# Designing a nanobody against a PadR family regulator

The target is a PadR family transcriptional regulator from Actinomycetes, or possibly one domain of it. The site of interest spans strands, loops and parts of helices.

Target sequence: MDFKLTPAVVRILQAFLTAPQTPRYGMQLMEAAKVSSGSLYPALTRLERAGWIVGADEDIDPRTEGRPARRYYTMTGEGARTARLELAELSEQMRPPAPTPDWAAGTNPQGA

Starting nanobody (VHH): EVQLVESGGGLVQAGGSLRLSCVASGITVGTSTLAWYRQPPGNERDWVATISPDVKLRADSVKGRFTVSRDNAKNTLYLQMNSLEPEDTATYYCWDEANDIWGQGTLVTVSS

Numbering is sequential along each chain and follows no antibody scheme. On the target, the site includes the Gln21 to Pro23 loop, a stretch from Val54 that ends in the acidic Asp57, Glu58 and Asp59, a strand bearing Arg71, Tyr72 and Thr74, and the helical residues Glu48, Gly77, Glu78 and Arg81.

All structures and binding effects here are computed, with no experimental measurement behind them. Each candidate is made from the best design so far. At first this is the starting nanobody, which cannot be placed on the target with confidence.

## 1. Arg58 to Trp

The Arg58 to Trp variant seems, by prediction, to bind less strongly than the starting design. The edit trades a positive charge in the binder's second complementarity-determining region (CDR2) for a large aromatic ring. Neither design has a reliable pose, so contacts cannot explain the difference, and the edit is dropped.

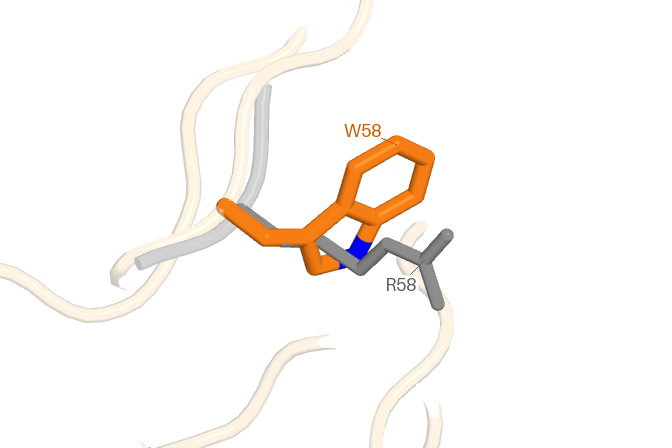
Arg58 to Trp is shown with the old side chain gray and the new one orange; target residues, blue in these close-ups, are too distant to appear here. The close-ups each come from a single predicted structure, whose polar contacts are dashed; the text follows the consensus of the predictions, so the two can differ.

## 2. Leu57 to His

Leu57 to His gives a worse predicted binder. A polar ring replaces an aliphatic side chain in CDR2, and the nanobody's placement remains uncertain. Leucine stays.

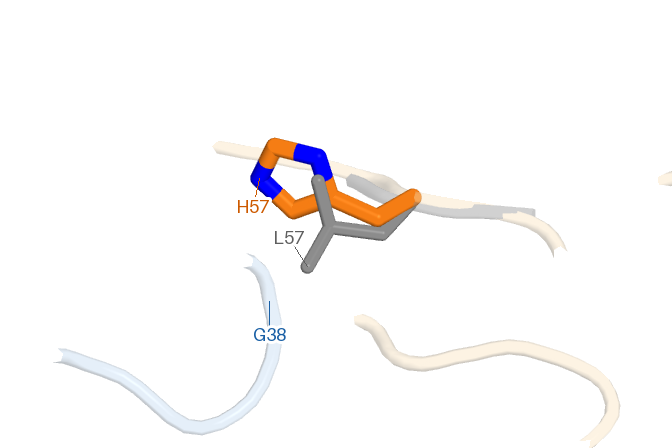
Leu57 to His is shown with target Gly38.

## 3. Arg58 to Val

Compared with the starting design, Arg58 to Val produces looser computed binding. A small hydrophobic side chain thus fails to improve on arginine, as the large one does, again with no dependable structure to say why.

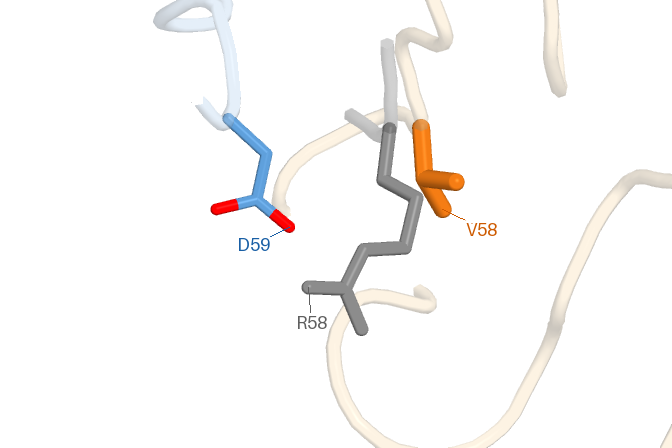
Arg58 to Val is shown with target Asp59.

## 4. Lys56 to Gln

After Lys56 to Gln, the predicted affinity is lower. Glutamine keeps this CDR2 position polar but removes its charge. No settled binding mode emerges, and lysine is retained.

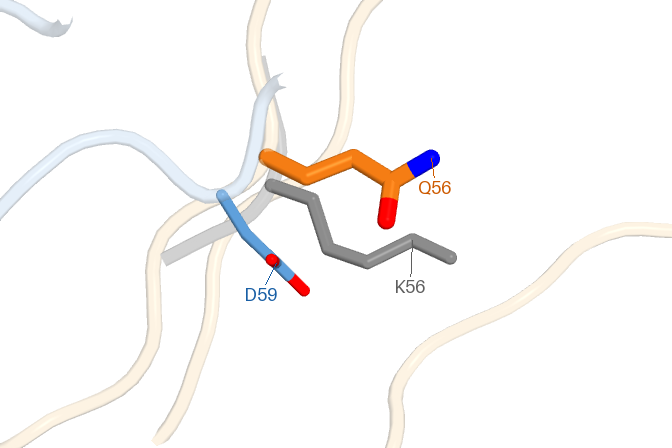
Lys56 to Gln appears with target Asp59.

## 5. Leu57 to Glu

Carrying Leu57 to Glu, the nanobody is expected to bind less readily. An added negative charge could be unwelcome near the site's acidic stretch, but without a trustworthy pose this is conjecture. The edit is discarded.

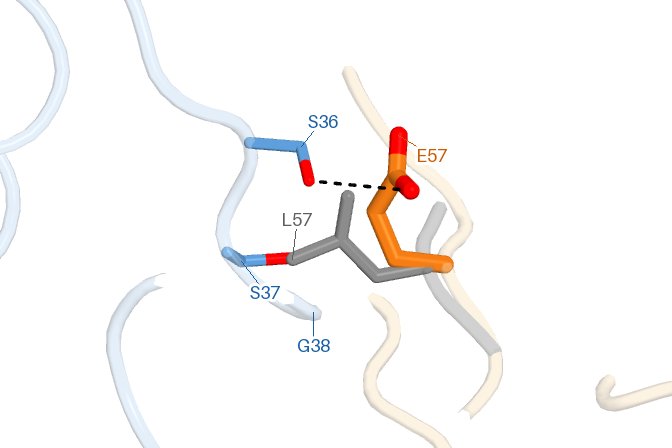
Leu57 to Glu appears with target Ser36, Ser37 and Gly38.

## 6. Val55 to His

With Val55 to His, modelled affinity is compromised. This CDR2 side chain becomes larger and more polar, and the interface remains undefined. The starting nanobody is still the best design so far.

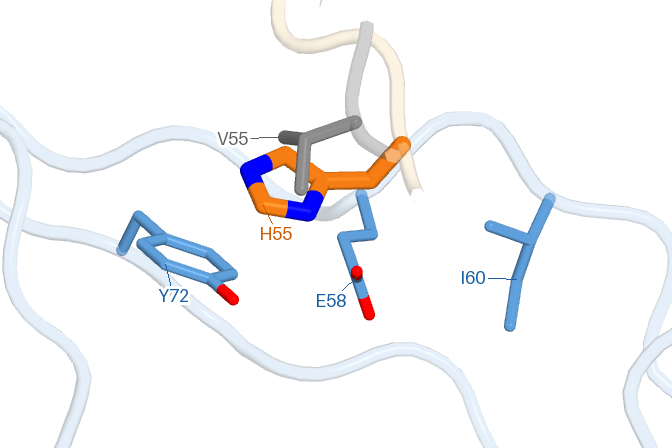
Val55 to His is shown with target Glu58, Ile60 and Tyr72.

## 7. Glu97 to Lys

The Glu97 to Lys variant appears, by prediction, to bind more strongly than the starting design. With this charge reversal in CDR3, the nanobody takes up a well-defined pose in which Lys97 lies against target Gln21 and hydrogen bonds to it. Lysine suits an amide partner, offering a donor at the end of a long aliphatic stem, and shedding a negative charge may also ease the approach to an acidic site. The edit is carried forward.

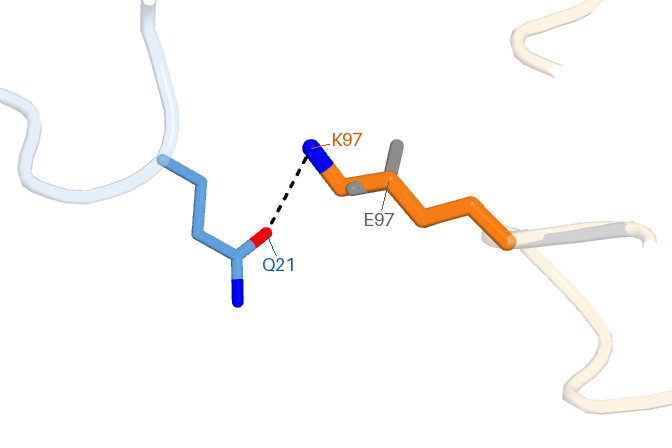
Glu97 to Lys is shown with target Gln21.

## 8. Val55 to Trp, Lys56 to Arg and Leu57 to Lys

Val55 to Trp, Lys56 to Arg and Leu57 to Lys together give a far worse predicted binder. In the best design so far, Val55 rests on target Tyr72, Leu57 meets target Pro23 and Tyr72, and Lys56 lies against target Asp59, their backbones hydrogen bonded. The candidate loses this defined pose. Added bulk and charge at a hydrophobic patch are plausible causes, though no single edit can be blamed, and all are dropped.

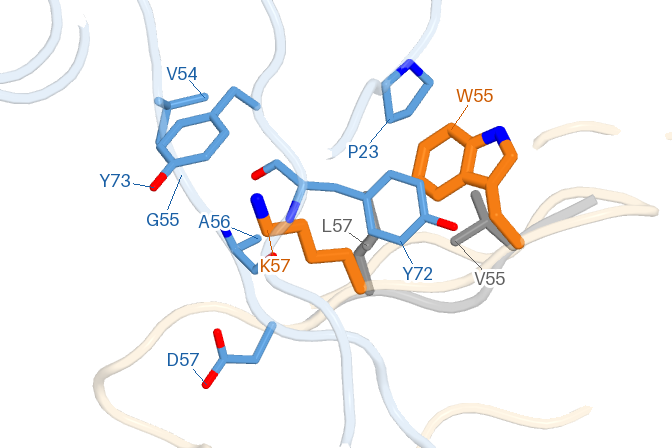
Leu57 to Lys and Val55 to Trp are shown with target Pro23, Val54 through Asp57, Tyr72 and Tyr73.

## 9. Arg58 to Tyr

Relative to the best design so far, Arg58 to Tyr produces much looser computed binding. Arg58 packs against target Asp59 and forms a salt bridge with it, while its backbone hydrogen bonds to that of target Asp57. Tyrosine cannot supply the charge, which may be why the candidate has no reliable pose. Arginine is kept.

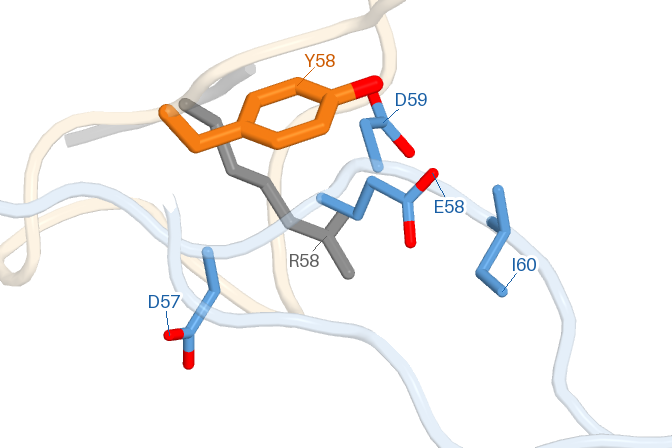
Arg58 to Tyr appears with target Asp57, Glu58, Asp59 and Ile60.

## 10. Lys56 to Arg

After Lys56 to Arg, predicted affinity is lower. The edit preserves the charge and could in principle preserve the backbone bond to target Asp59, yet the placement becomes uncertain. The contacts do not explain this, and the candidate is set aside.

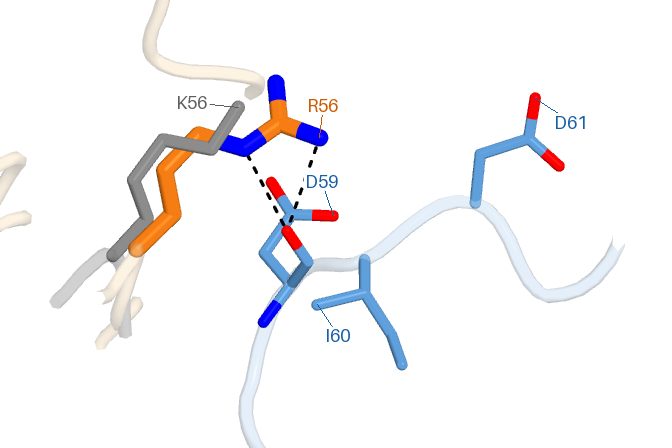
Lys56 to Arg is shown with target Asp59, Ile60 and Asp61.

## 11. Val55 to Asp

Bearing Val55 to Asp, the nanobody is expected to bind far less readily. Valine offers a nonpolar surface to target Tyr72, whereas aspartate is costly to bury and might be repelled by nearby target Glu58. No clear pose survives, so valine stays.

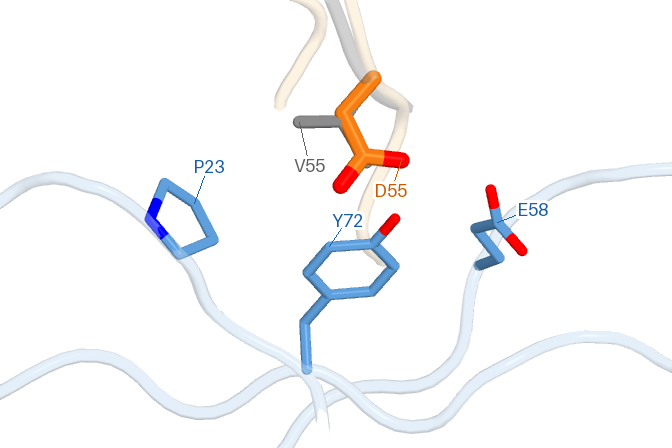
Val55 to Asp appears with target Pro23, Glu58 and Tyr72.

## 12. Leu57 to Phe

With Leu57 to Phe, modelled affinity is severely compromised. Leucine's contacts with target Pro23 and Tyr72 give way to an unresolved interface. Since phenylalanine is also hydrophobic, the patch probably selects for size and shape as well. The edit is dropped.

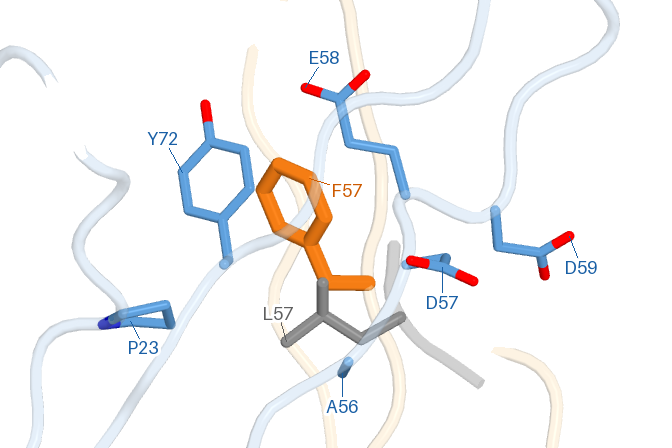
Leu57 to Phe is shown with target Pro23, Ala56 through Asp59, and Tyr72.

## 13. Arg58 to His

The Arg58 to His variant seems, by prediction, to bind much less strongly than the best design so far. Histidine is shorter and mostly neutral, a poor substitute in the salt bridge to target Asp59, and the nanobody can no longer be placed reliably. This particular pose may depend on that bridge. Only Glu97 to Lys is carried forward.

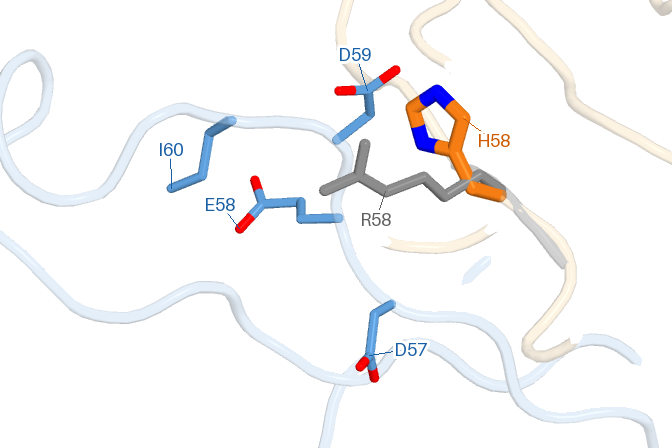
Arg58 to His appears with target Asp57, Glu58, Asp59 and Ile60.

## 14. Ala59 to Val

Ala59 to Val gives a far better predicted binder. Ala59, in CDR2, has no persistent contact with the target, whereas valine brushes target Val54, Gly55 and Ala56, a nonpolar stretch suited to a small branched side chain.

The pose also shifts. In the binder's framework, Trp47 now rests on target Pro23 and Glu44 on target Gly77, although Glu44 also nears the like charge of target Glu78. Binder Arg58 gives up its backbone bond to target Asp57, and both it and binder Thr67 cease to pack against target Asp59. Because valine's own contacts are light, the gain probably owes much to this rearrangement. The candidate becomes the best design so far.

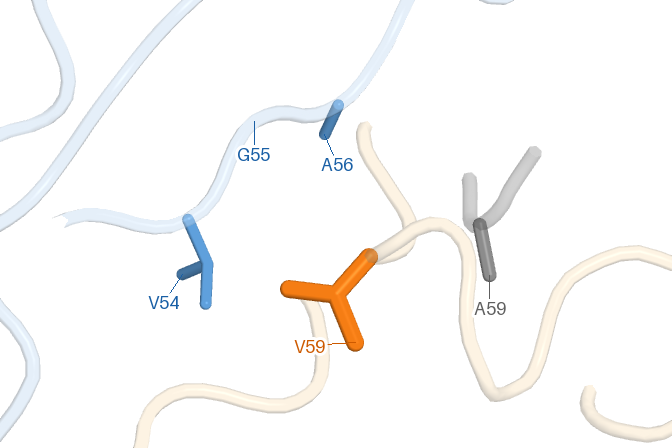
Ala59 to Val is shown with target Val54, Gly55 and Ala56.

## 15. Leu57 to Tyr

Against the best design so far, Leu57 to Tyr produces much looser computed binding. In the shifted pose, Leu57 sits among target Pro23, Glu58 and Tyr72, and with tyrosine no dependable pose is found. As with phenylalanine, an aromatic ring may be too bulky here. Leucine is retained.

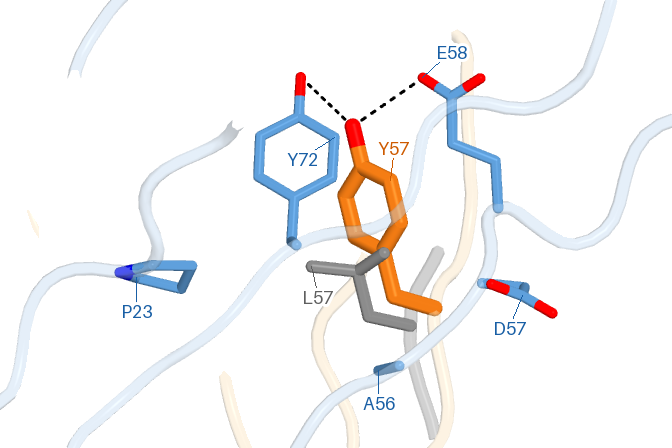
Leu57 to Tyr appears with target Pro23, Ala56, Asp57, Glu58 and Tyr72.

## 16. Trp95 to Gln

After Trp95 to Gln, predicted affinity is far lower. The CDR3 tryptophan lies against target Gln21, while glutamine makes no lasting contact. The nanobody moves, so that its Lys97 packs against target Gln21, its Trp47 leaves target Pro23, and its Glu44 leaves target Gly77 and Glu78. The broad indole ring thus appears to help hold the framework on the site. Tryptophan stays.

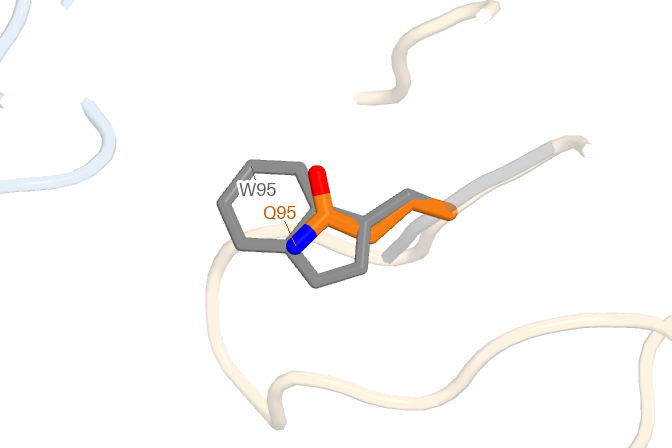
Trp95 to Gln is shown, with no target residue near enough to be drawn.

## 17. Val55 to Gly, Leu57 to Pro and Trp95 to Leu

Carrying Val55 to Gly, Leu57 to Pro and Trp95 to Leu, the nanobody is expected to bind far less readily. Each edit shrinks a side chain that touches the target: Val55 at target Glu58, Leu57 at the patch around target Tyr72, and Trp95 at target Gln21. Glycine and proline could also disturb the CDR2 backbone. The pose becomes uncertain, the separate effects cannot be distinguished, and none of the edits is kept.

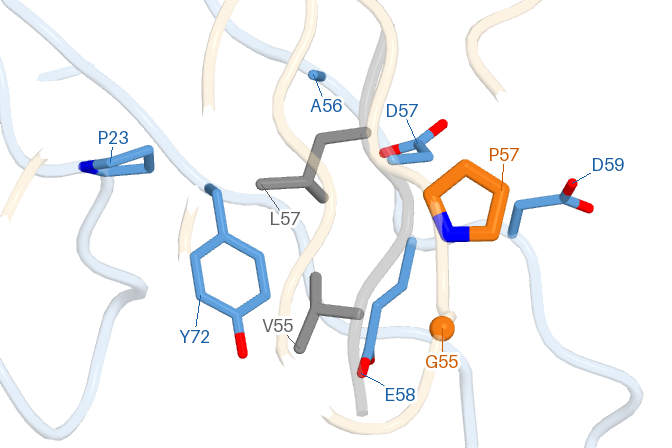
Leu57 to Pro and Val55 to Gly are shown with target Pro23, Ala56 through Asp59, and Tyr72.

## 18. Val55 to Ile, Leu57 to Lys and Lys97 to Arg

With Val55 to Ile, Leu57 to Lys and Lys97 to Arg, modelled affinity is heavily compromised. The edits to Val55, which touches target Glu58, and Lys97, which now rests on target Thr22, are conservative. Lysine at 57 brings a charge to the patch formed by target Pro23 and Tyr72, making it the likeliest cause of the lost pose, though it is not tested alone. The candidate is discarded.

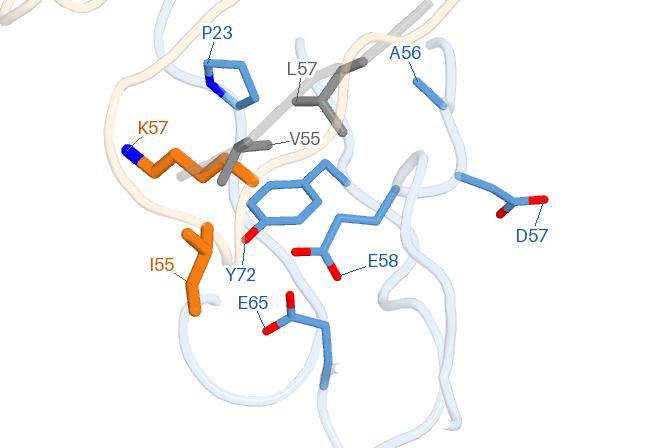
Leu57 to Lys and Val55 to Ile appear with target Pro23, Ala56 through Glu58, Glu65 and Tyr72.

## 19. Val55 to Ile, Lys56 to Arg and Arg58 to His

The variant with Val55 to Ile, Lys56 to Arg and Arg58 to His seems, by prediction, to bind more strongly than the best design so far. Arg56 keeps the backbone bond to target Asp59 and adds packing and a salt bridge with it. His58 only grazes target Ala56 and Asp59, but the arginine it replaces is itself loosely engaged in this pose. Ile55 lightly touches target Glu58 and Tyr72, where valine packs against Glu58.

Lys56 to Arg and Arg58 to His each lower predicted binding when made alone on the earlier design. The shift that accompanies Val59 may free position 58, allowing position 56 to supply the charge for target Asp59. The gain belongs to the three edits as a group, and all are kept.

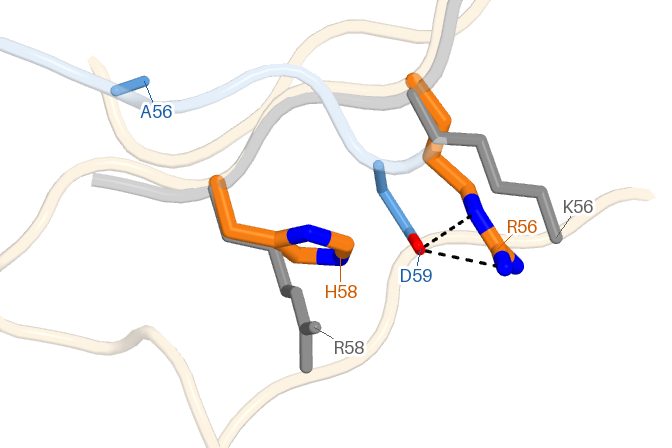
Lys56 to Arg and Arg58 to His are shown with target Ala56 and Asp59.

## The final design and what the target favors

Candidate 19 is the best design overall, with a confidently modelled interface and far better predicted binding than the start. It carries Val55 to Ile, Lys56 to Arg, Arg58 to His, Ala59 to Val and Glu97 to Lys.

Final sequence: EVQLVESGGGLVQAGGSLRLSCVASGITVGTSTLAWYRQPPGNERDWVATISPDIRLHVDSVKGRFTVSRDNAKNTLYLQMNSLEPEDTATYYCWDKANDIWGQGTLVTVSS

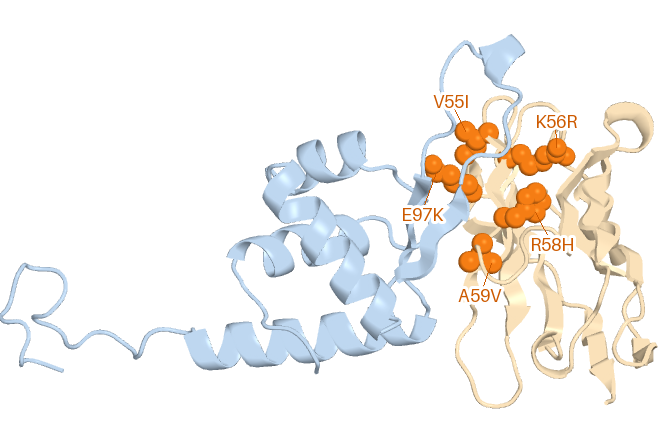
The final complex is shown with the target pale blue, the binder pale orange and the side chains that differ from the start as orange spheres.

The predictions favor a binder that pairs backbone to backbone with the target, Arg56 with target Asp59 and Asp60 with target Gly55. Along this stretch they favor a positive side chain within reach of target Asp59, leucine at 57 against target Pro23, Glu58 and Tyr72, and a small branched hydrophobic residue at 59 against target Val54. In CDR3 they favor tryptophan at 95 on target Gln21, and lysine over glutamate at 97, beside target Thr22.

The framework completes the modelled interface, although no edit tests it. Binder Trp47 covers target Pro23, Val54, Ala56 and Thr74, and binder Tyr37 meets target Gln21. Binder Asp46 hydrogen bonds to the backbone of target Gly77. Binder Glu44 and Asp60 form salt bridges with target Arg81 and Arg71, respectively, despite lying near target Glu78 and Glu48.

The predictions disfavor aromatic, polar or charged replacements for binder Leu57, aspartate or histidine at 55, and loss of the ring at 95. They also disfavor removing Arg58 while it provides the salt bridge to target Asp59, so an edit rejected in one pose can be worth revisiting in another.